# Fitting a nanobody to the recombinase XerD

The surface this nanobody covered on its target, the site-specific recombinase XerD from Lachnospiraceae, was largely helical, mixing aromatic side chains with small and polar ones. Every structure and change in binding described here was computed, not measured.

Target sequence: MEDFIMYEEIFNQIRSAANKRNLKDSTIHAYCTSVAHFLNHTAKDIDALTTDDVDIFLTEKKLSGISPETYNHYHSGIRFFYKKILKKNWDDDDIPRMKRDRKLPTVT

Starting binder sequence: EVQLLESGGGLVQAGDSLRLSCAASGRTSRLGTVGWFRQAPGKEREFVAAIVLIIDIKYYADSVKGRFTISRDNAKNTVYLQMNSLKPEDTAIYYCAAQGFPGSFYYDLEEDYPYWGQGTQVTVSS

Predicted complex (target, then binder):
Amino acid sequence: MEDFIMYEEIFNQIRSAANKRNLKDSTIHAYCTSVAHFLNHTAKDIDALTTDDVDIFLTEKKLSGISPETYNHYHSGIRFFYKKILKKNWDDDDIPRMKRDRKLPTVT
Amino acid sequence: EVQLLESGGGLVQAGDSLRLSCAASGRTSRLGTVGWFRQAPGKEREFVAAIVLIIDIKYYADSVKGRFTISRDNAKNTVYLQMNSLKPEDTAIYYCAAQGFPGSFYYDLEEDYPYWGQGTQVTVSS
């Protein structure tokens, strides 16, 4: 019971900040999902989070073979969380997005 | 393990309402998303509605928007699908499905739902 209360406050803050910016419910869902995966993986107190934690997480996701689209879902949601909720410094050059491939016919 | 049990299906006439229930039992403390899917005879199973439990965000297929409402009762570990203004085209087996926390980006893809109920029949006559 208390577990949901703790995460629920964080996700309510994300929803509130996203609603103020008129973001779609699908975007809010993607942001909340991204942050939930990040927090669950990192398992650190919110006050102890750094951008190194994000770099580690996103590097691991990239190495796991996720698509650029999925990677950028994580990146966008966690960036929003750091900048708008945590109010922490974020340097886009240190944590770049993943470039999308040209639309080539690919079958594996 | 999580178990899902649907109830509330039946035979009704066009224009009637029904409320489906999806009761969750077992290790339910960390469910993230509950969805409803349906399968009409001779058709592929399709997304109907979903609720992201943590922040109560609700999604609907275009074919049911304005007629169906998803909701929840945390005290009973139950999710509801209120179906109003039913049409013969709504005739299907309705399935409850769930994702664990933290859930998937894809709330409308059945392959992202590991937990499924047995289904309940809804039949809407003319």

Numbering runs sequentially along each chain, not by an antibody scheme. Initially, binder R30 in CDR1 lay against target F4, CDR2 covered the area around target F11 and H29, and CDR3 reached from target Y7 to Y74. Each candidate was made from, and compared with, the working design, the best binder so far.

## Candidate 1

R30S, F101L and S104G together lowered predicted affinity. The binder shifted pose: S30 lost target F4, G104 lost a backbone hydrogen bond to target H29, and L101 met target N40 instead of Y7, F11 and A36.

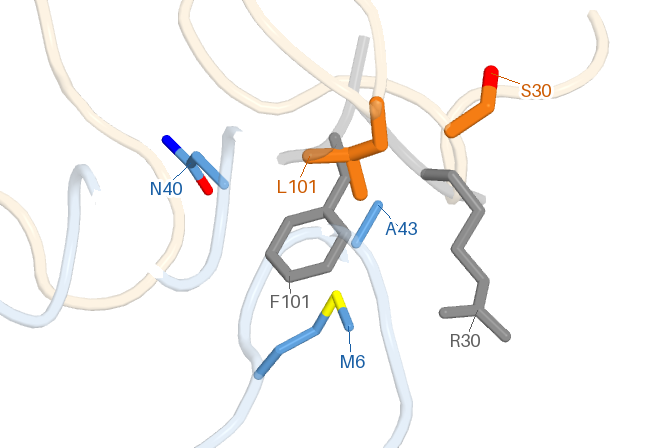
F101L and R30S near target M6, N40 and A43, with the old binder overlaid on the new pose (old side chains gray, new orange, target blue). These views use one predicted model apiece and draw its polar contacts as dashes; the text follows the consensus of the predictions, so the two can differ.

## Candidate 2

With only R30S and S104G, predicted affinity was far lower. No reliable binding arrangement emerged, so keeping binder F101 did not make this pair tolerable.

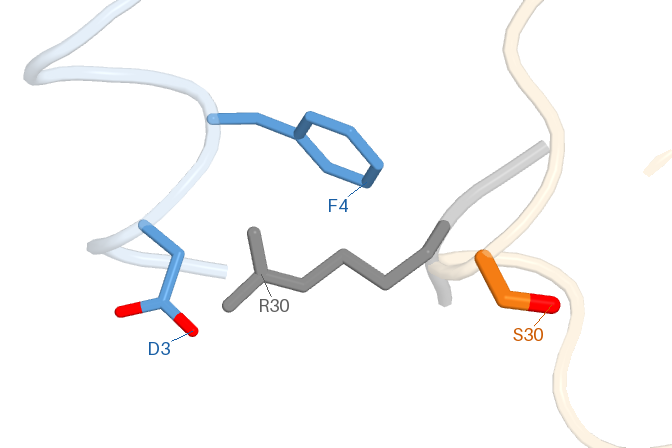
R30S near target D3 and F4, overlaid on the earlier pose.

## Candidate 3

R30N gave higher predicted affinity and entered the working design. The shorter, neutral asparagine only grazed target F4. Binder I55 and I57 gained packing against target H29, and binder Y59 moved its hydrogen bond there from the target D25 backbone, while binder S104 lost its bond to H29. The benefit may have come from this resettling of CDR2.

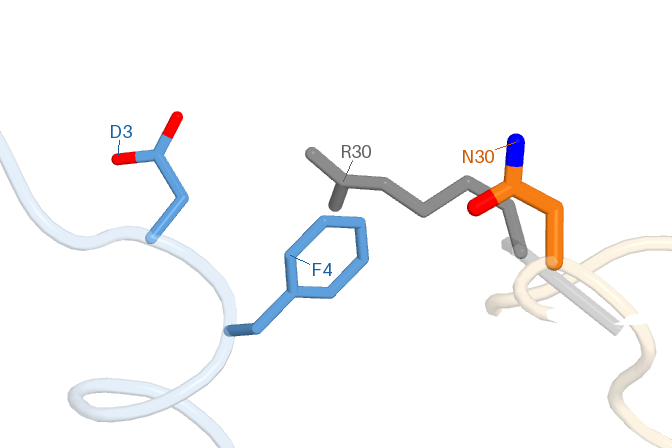
R30N beside target D3 and F4.

## Candidate 4

F101M with P102W left predicted affinity lower. In CDR3, M101 touched target F4 in place of Y7, F11 and A36, while the bulky W102 reached target Y7, A36 and N40. These contacts apparently could not replace the original ring packing or proline's rigidity.

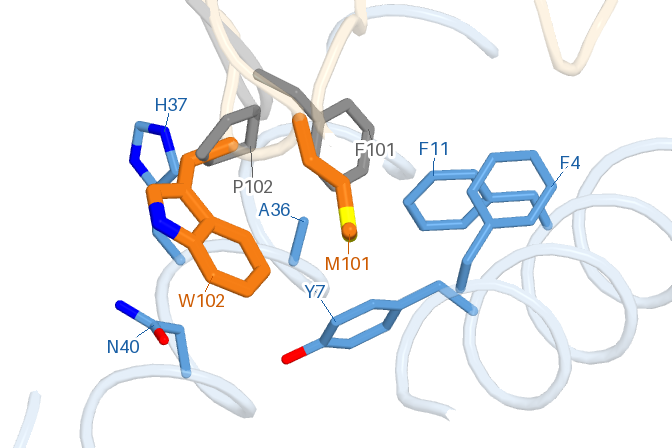
P102W and F101M among target F4, Y7, F11, A36, H37 and N40.

## Candidate 5

After I55K, Y59G and P102F, predicted affinity was much lower. The binder could not be placed with confidence. Plausible causes included a charge where binder I55 had packed against target F11, H29 and C32, and removal of the tyrosine bonded to H29.

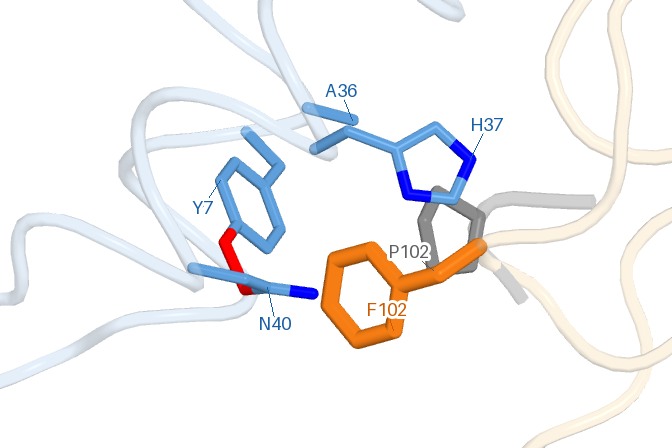
P102F near target Y7, A36, H37 and N40, overlaid on the earlier pose.

## Candidate 6

Y59F and Y106F left predicted affinity about the same and were not kept. Removing the hydroxyls cost hydrogen bonds to target H29 and T70, but binder F59 lay against target D25, S26 and H29. Either the bonds mattered little or the new packing offset them.

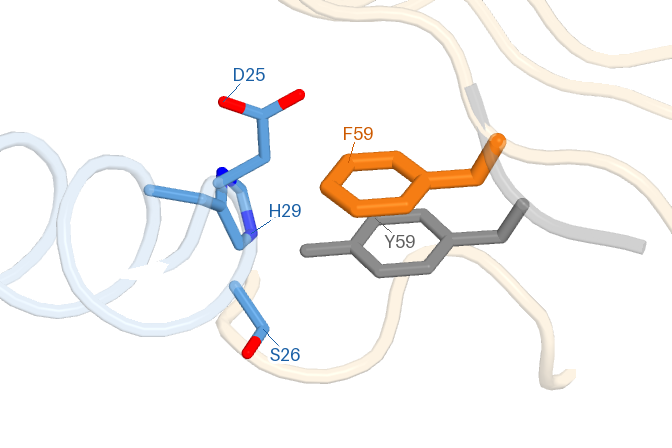
Y59F beside target D25, S26 and H29.

## Candidate 7

I54R and S104P sharply lowered predicted affinity. No dependable complex was found. Arginine put charge where binder I54 had met the ring of target F11, and proline may have distorted CDR3.

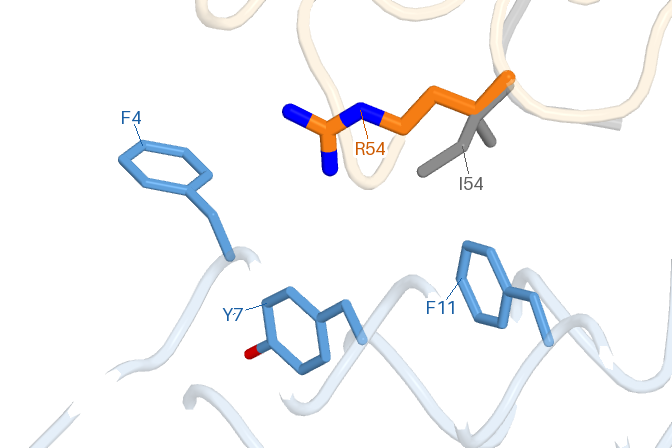
I54R near target F4, Y7 and F11, overlaid on the earlier pose.

## Candidate 8

For F101Q with F105Y, predicted affinity was far lower, and the pose uncertain. Both edits added polarity to well-packed rings: binder F101 had rested against target Y7, F11 and A36, and binder F105 among target A30, T33, S34, T70, H73 and Y74. Burying unpartnered polar groups may have been costly.

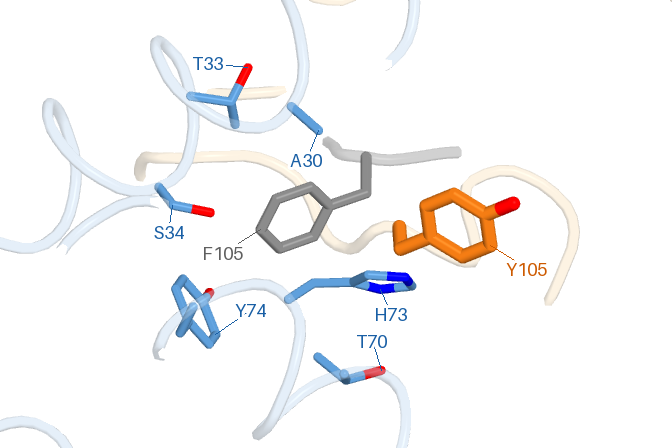
F105Y among target A30, T33, S34, T70, H73 and Y74.

## Candidate 9

I57L and G103V made predicted affinity much lower, leaving no trustworthy pose. Leucine reshaped a side chain that had fitted target D25, I28 and H29. Branched valine may have crowded the binder backbone where it bonded to target H37.

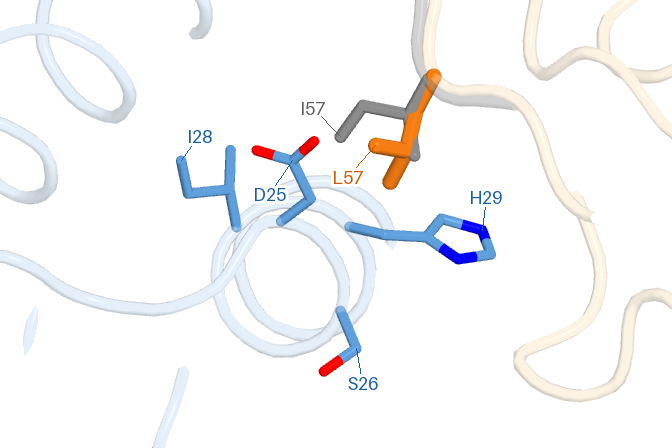
I57L near target D25, S26, I28 and H29, overlaid on the earlier pose.

## Candidate 10

S104G alone gave far lower predicted affinity and no convincing complex. Binder S104 had only brushed target H29 and T33, so its contacts did not explain the loss. Serine may instead have supported the shape of CDR3.

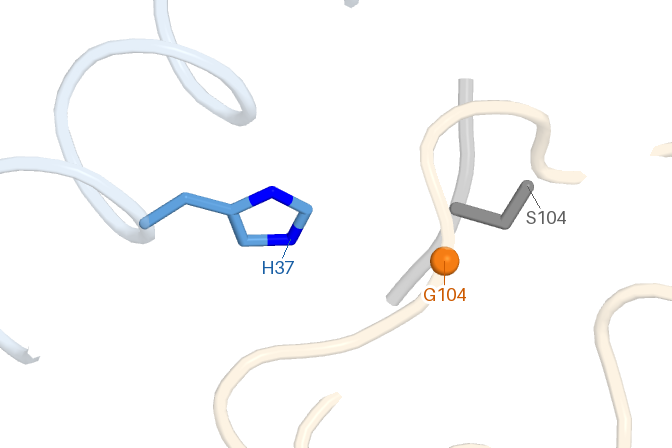
S104G near target H37.

## Candidate 11

With N30M and I54Y, predicted affinity was higher, and both were carried forward. Binder M30 made no lasting contact, whereas Y54 kept the packing against target F11 and added a hydrogen bond to target T33. Tyrosine can serve both a nonpolar and a polar neighbour, although its effect was not isolated.

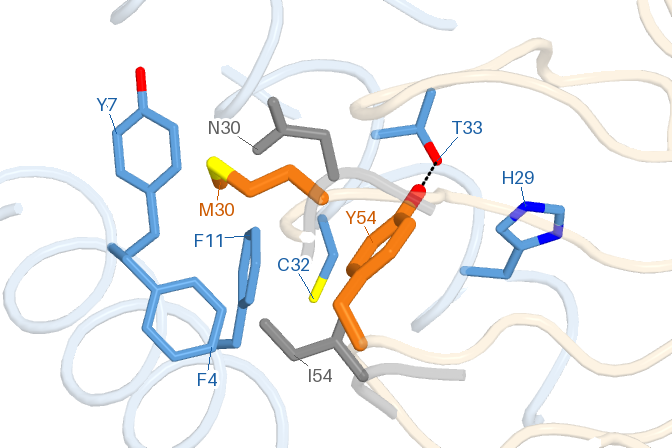
I54Y and N30M with target F4, F11, H29 and T33.

## Candidate 12

P102T and F105R brought predicted affinity far lower. The binder's placement became unreliable. Threonine may have loosened the loop beside target A36 and H37, while arginine introduced a long, charged chain where a nonpolar ring had nestled.

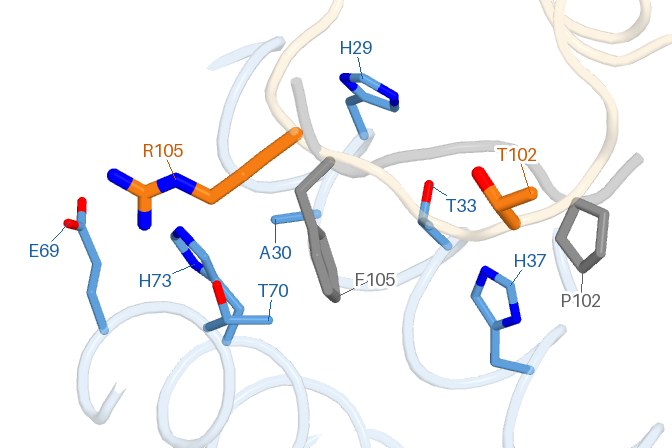
F105R and P102T near target T33, H37, T70 and H73, overlaid on the earlier pose.

## Candidate 13

V52S led to much lower predicted affinity. Valine in CDR2 had pressed against target H29, which serine scarcely reached. Binder I57 also left H29, and binder Y54 lost its bond to target T33, although binder S104 regained its bond to H29. Valine's nonpolar bulk probably helped seat the whole loop.

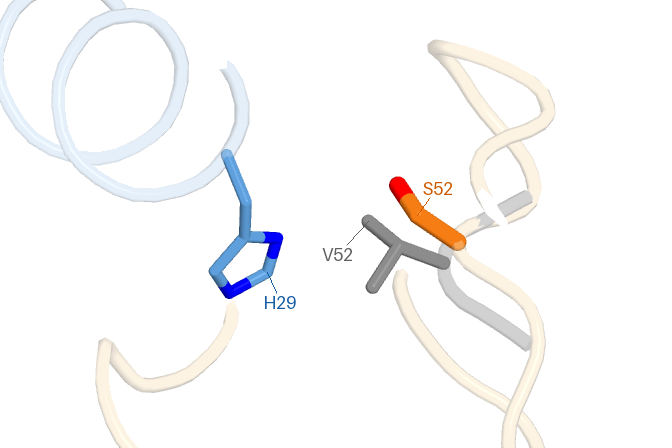
V52S beside target H29.

## Candidate 14

Combining I55Q, S104R and Y107H greatly lowered predicted affinity. No pose was well supported. Binder Y107 had lacked a stable contact, but glutamine made the side chain facing target F11 and C32 polar, and arginine replaced the sensitive serine. Any of the three could have contributed.

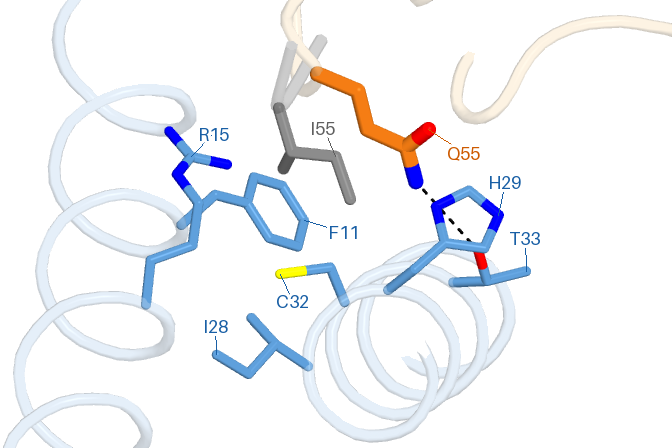
I55Q among target F11, R15, H29 and C32.

## Candidate 15

With I55R and Y106F, predicted affinity was far lower and the complex poorly defined. Y106F had been tolerated in candidate 6, so the likelier cause was charge at binder position 55, beside nonpolar target F11 and C32.

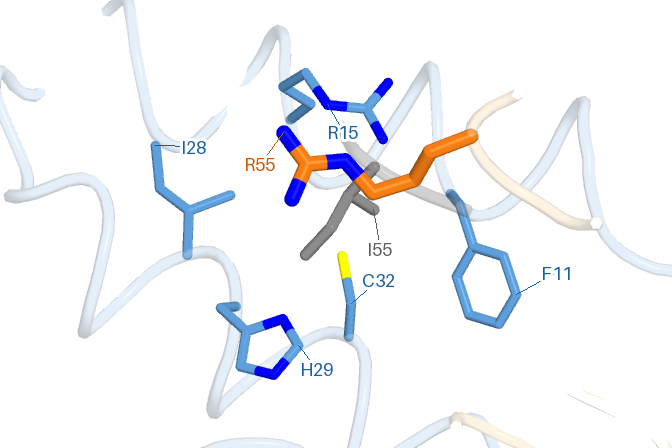
I55R among target F11, R15, I28, H29 and C32.

## Candidate 16

M30S, G103A and F105L yielded higher predicted affinity and joined the working design. Binder A103 retained the backbone bond to target H37, and the smaller L105 kept target A30, T33 and Y74. Binder S30 only skimmed target D3, but neighbouring S29 formed a backbone-to-backbone hydrogen bond with it, and binder L53 and Y54 gained packing against target F4. These gains may have outweighed leucine's reduced reach, though no single edit could be credited.

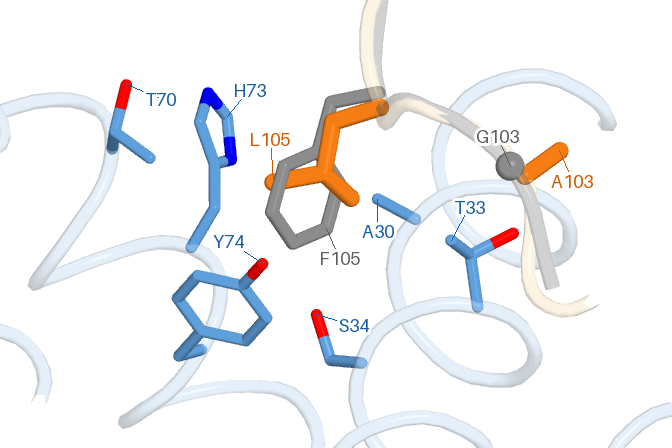
F105L and G103A with target A30, T33, T70 and Y74.

## Candidate 17

S104D made predicted affinity far lower. Like serine, aspartate hardly touched target H29 and T33, yet binder S29, L53 and F101 lost contacts with target D3, F4 and A36, respectively. This again suggested an indirect effect through loop shape.

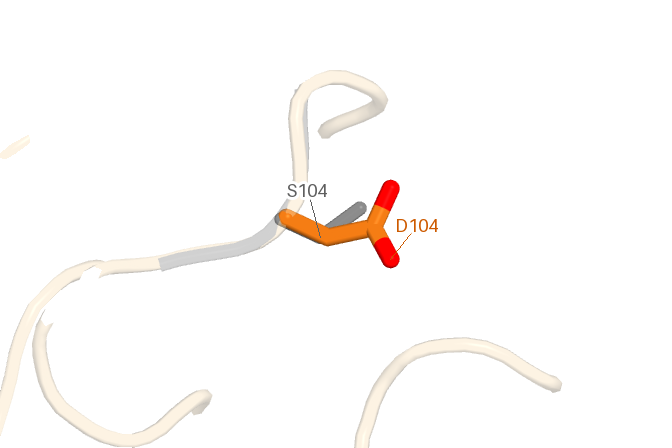
S104D, with no target residue close enough to draw.

## Candidate 18

F101L, A103G and L105F resulted in much lower predicted affinity. Binder F105 recovered its broad contacts, but L101 held only target F4 and Y7, losing D3, F11 and A36. Binder S29, L53 and I57 also lost contacts. Since the other two edits restored previously workable residues, F101L was the chief suspect, though it was not tested alone.

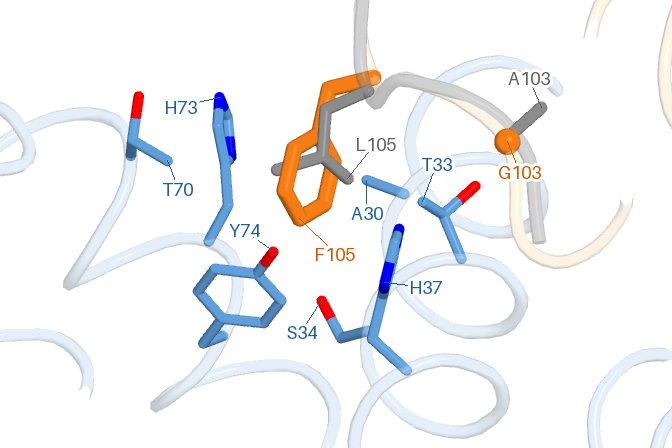
L105F and A103G with target T33, H37, H73 and Y74.

## What the target wants

Candidate 16 was the best design, with far higher predicted affinity than the start and a confidently modelled interface. Its net edits were R30S, I54Y, G103A and F105L.

Final binder sequence: EVQLLESGGGLVQAGDSLRLSCAASGRTSSLGTVGWFRQAPGKEREFVAAIVLYIDIKYYADSVKGRFTISRDNAKNTVYLQMNSLKPEDTAIYYCAAQGFPASLYYDLEEDYPYWGQGTQVTVSS

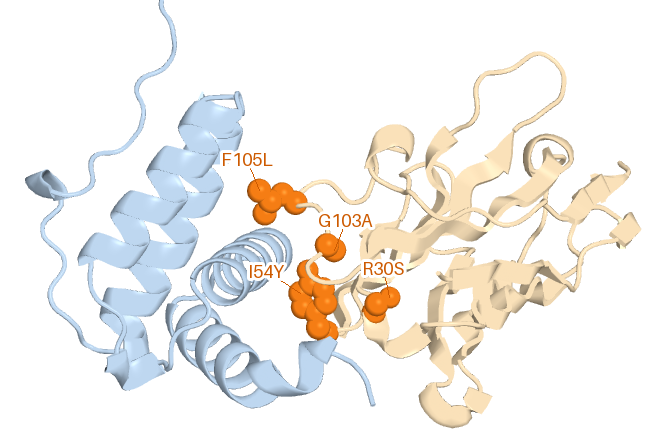
The final complex, target pale blue and binder pale orange, with side chains that differ from the start as orange spheres.

In CDR2, the predictions favored nonpolar packing: binder V52, I55 and I57 around target H29, and binder Y54 against target F4 and F11, with a hydrogen bond to target T33. In CDR1, binder position 30 did not need arginine, and its neighbour S29 supplied a backbone bond to target D3.

In CDR3, they favored aromatic F101 against target Y7 and F11, compact P102 and A103 beside target H37, serine at 104, and nonpolar L105 toward target A30, T33 and Y74. The hydroxyls of binder Y59 and Y106 appeared dispensable.

The clearest edits to avoid were V52S, S104G and S104D, each of which greatly lowered predicted affinity alone. Combined edits also argued, less directly, against charge at binder positions 54, 55 and 105, glutamine at 55, and losing the ring at 101.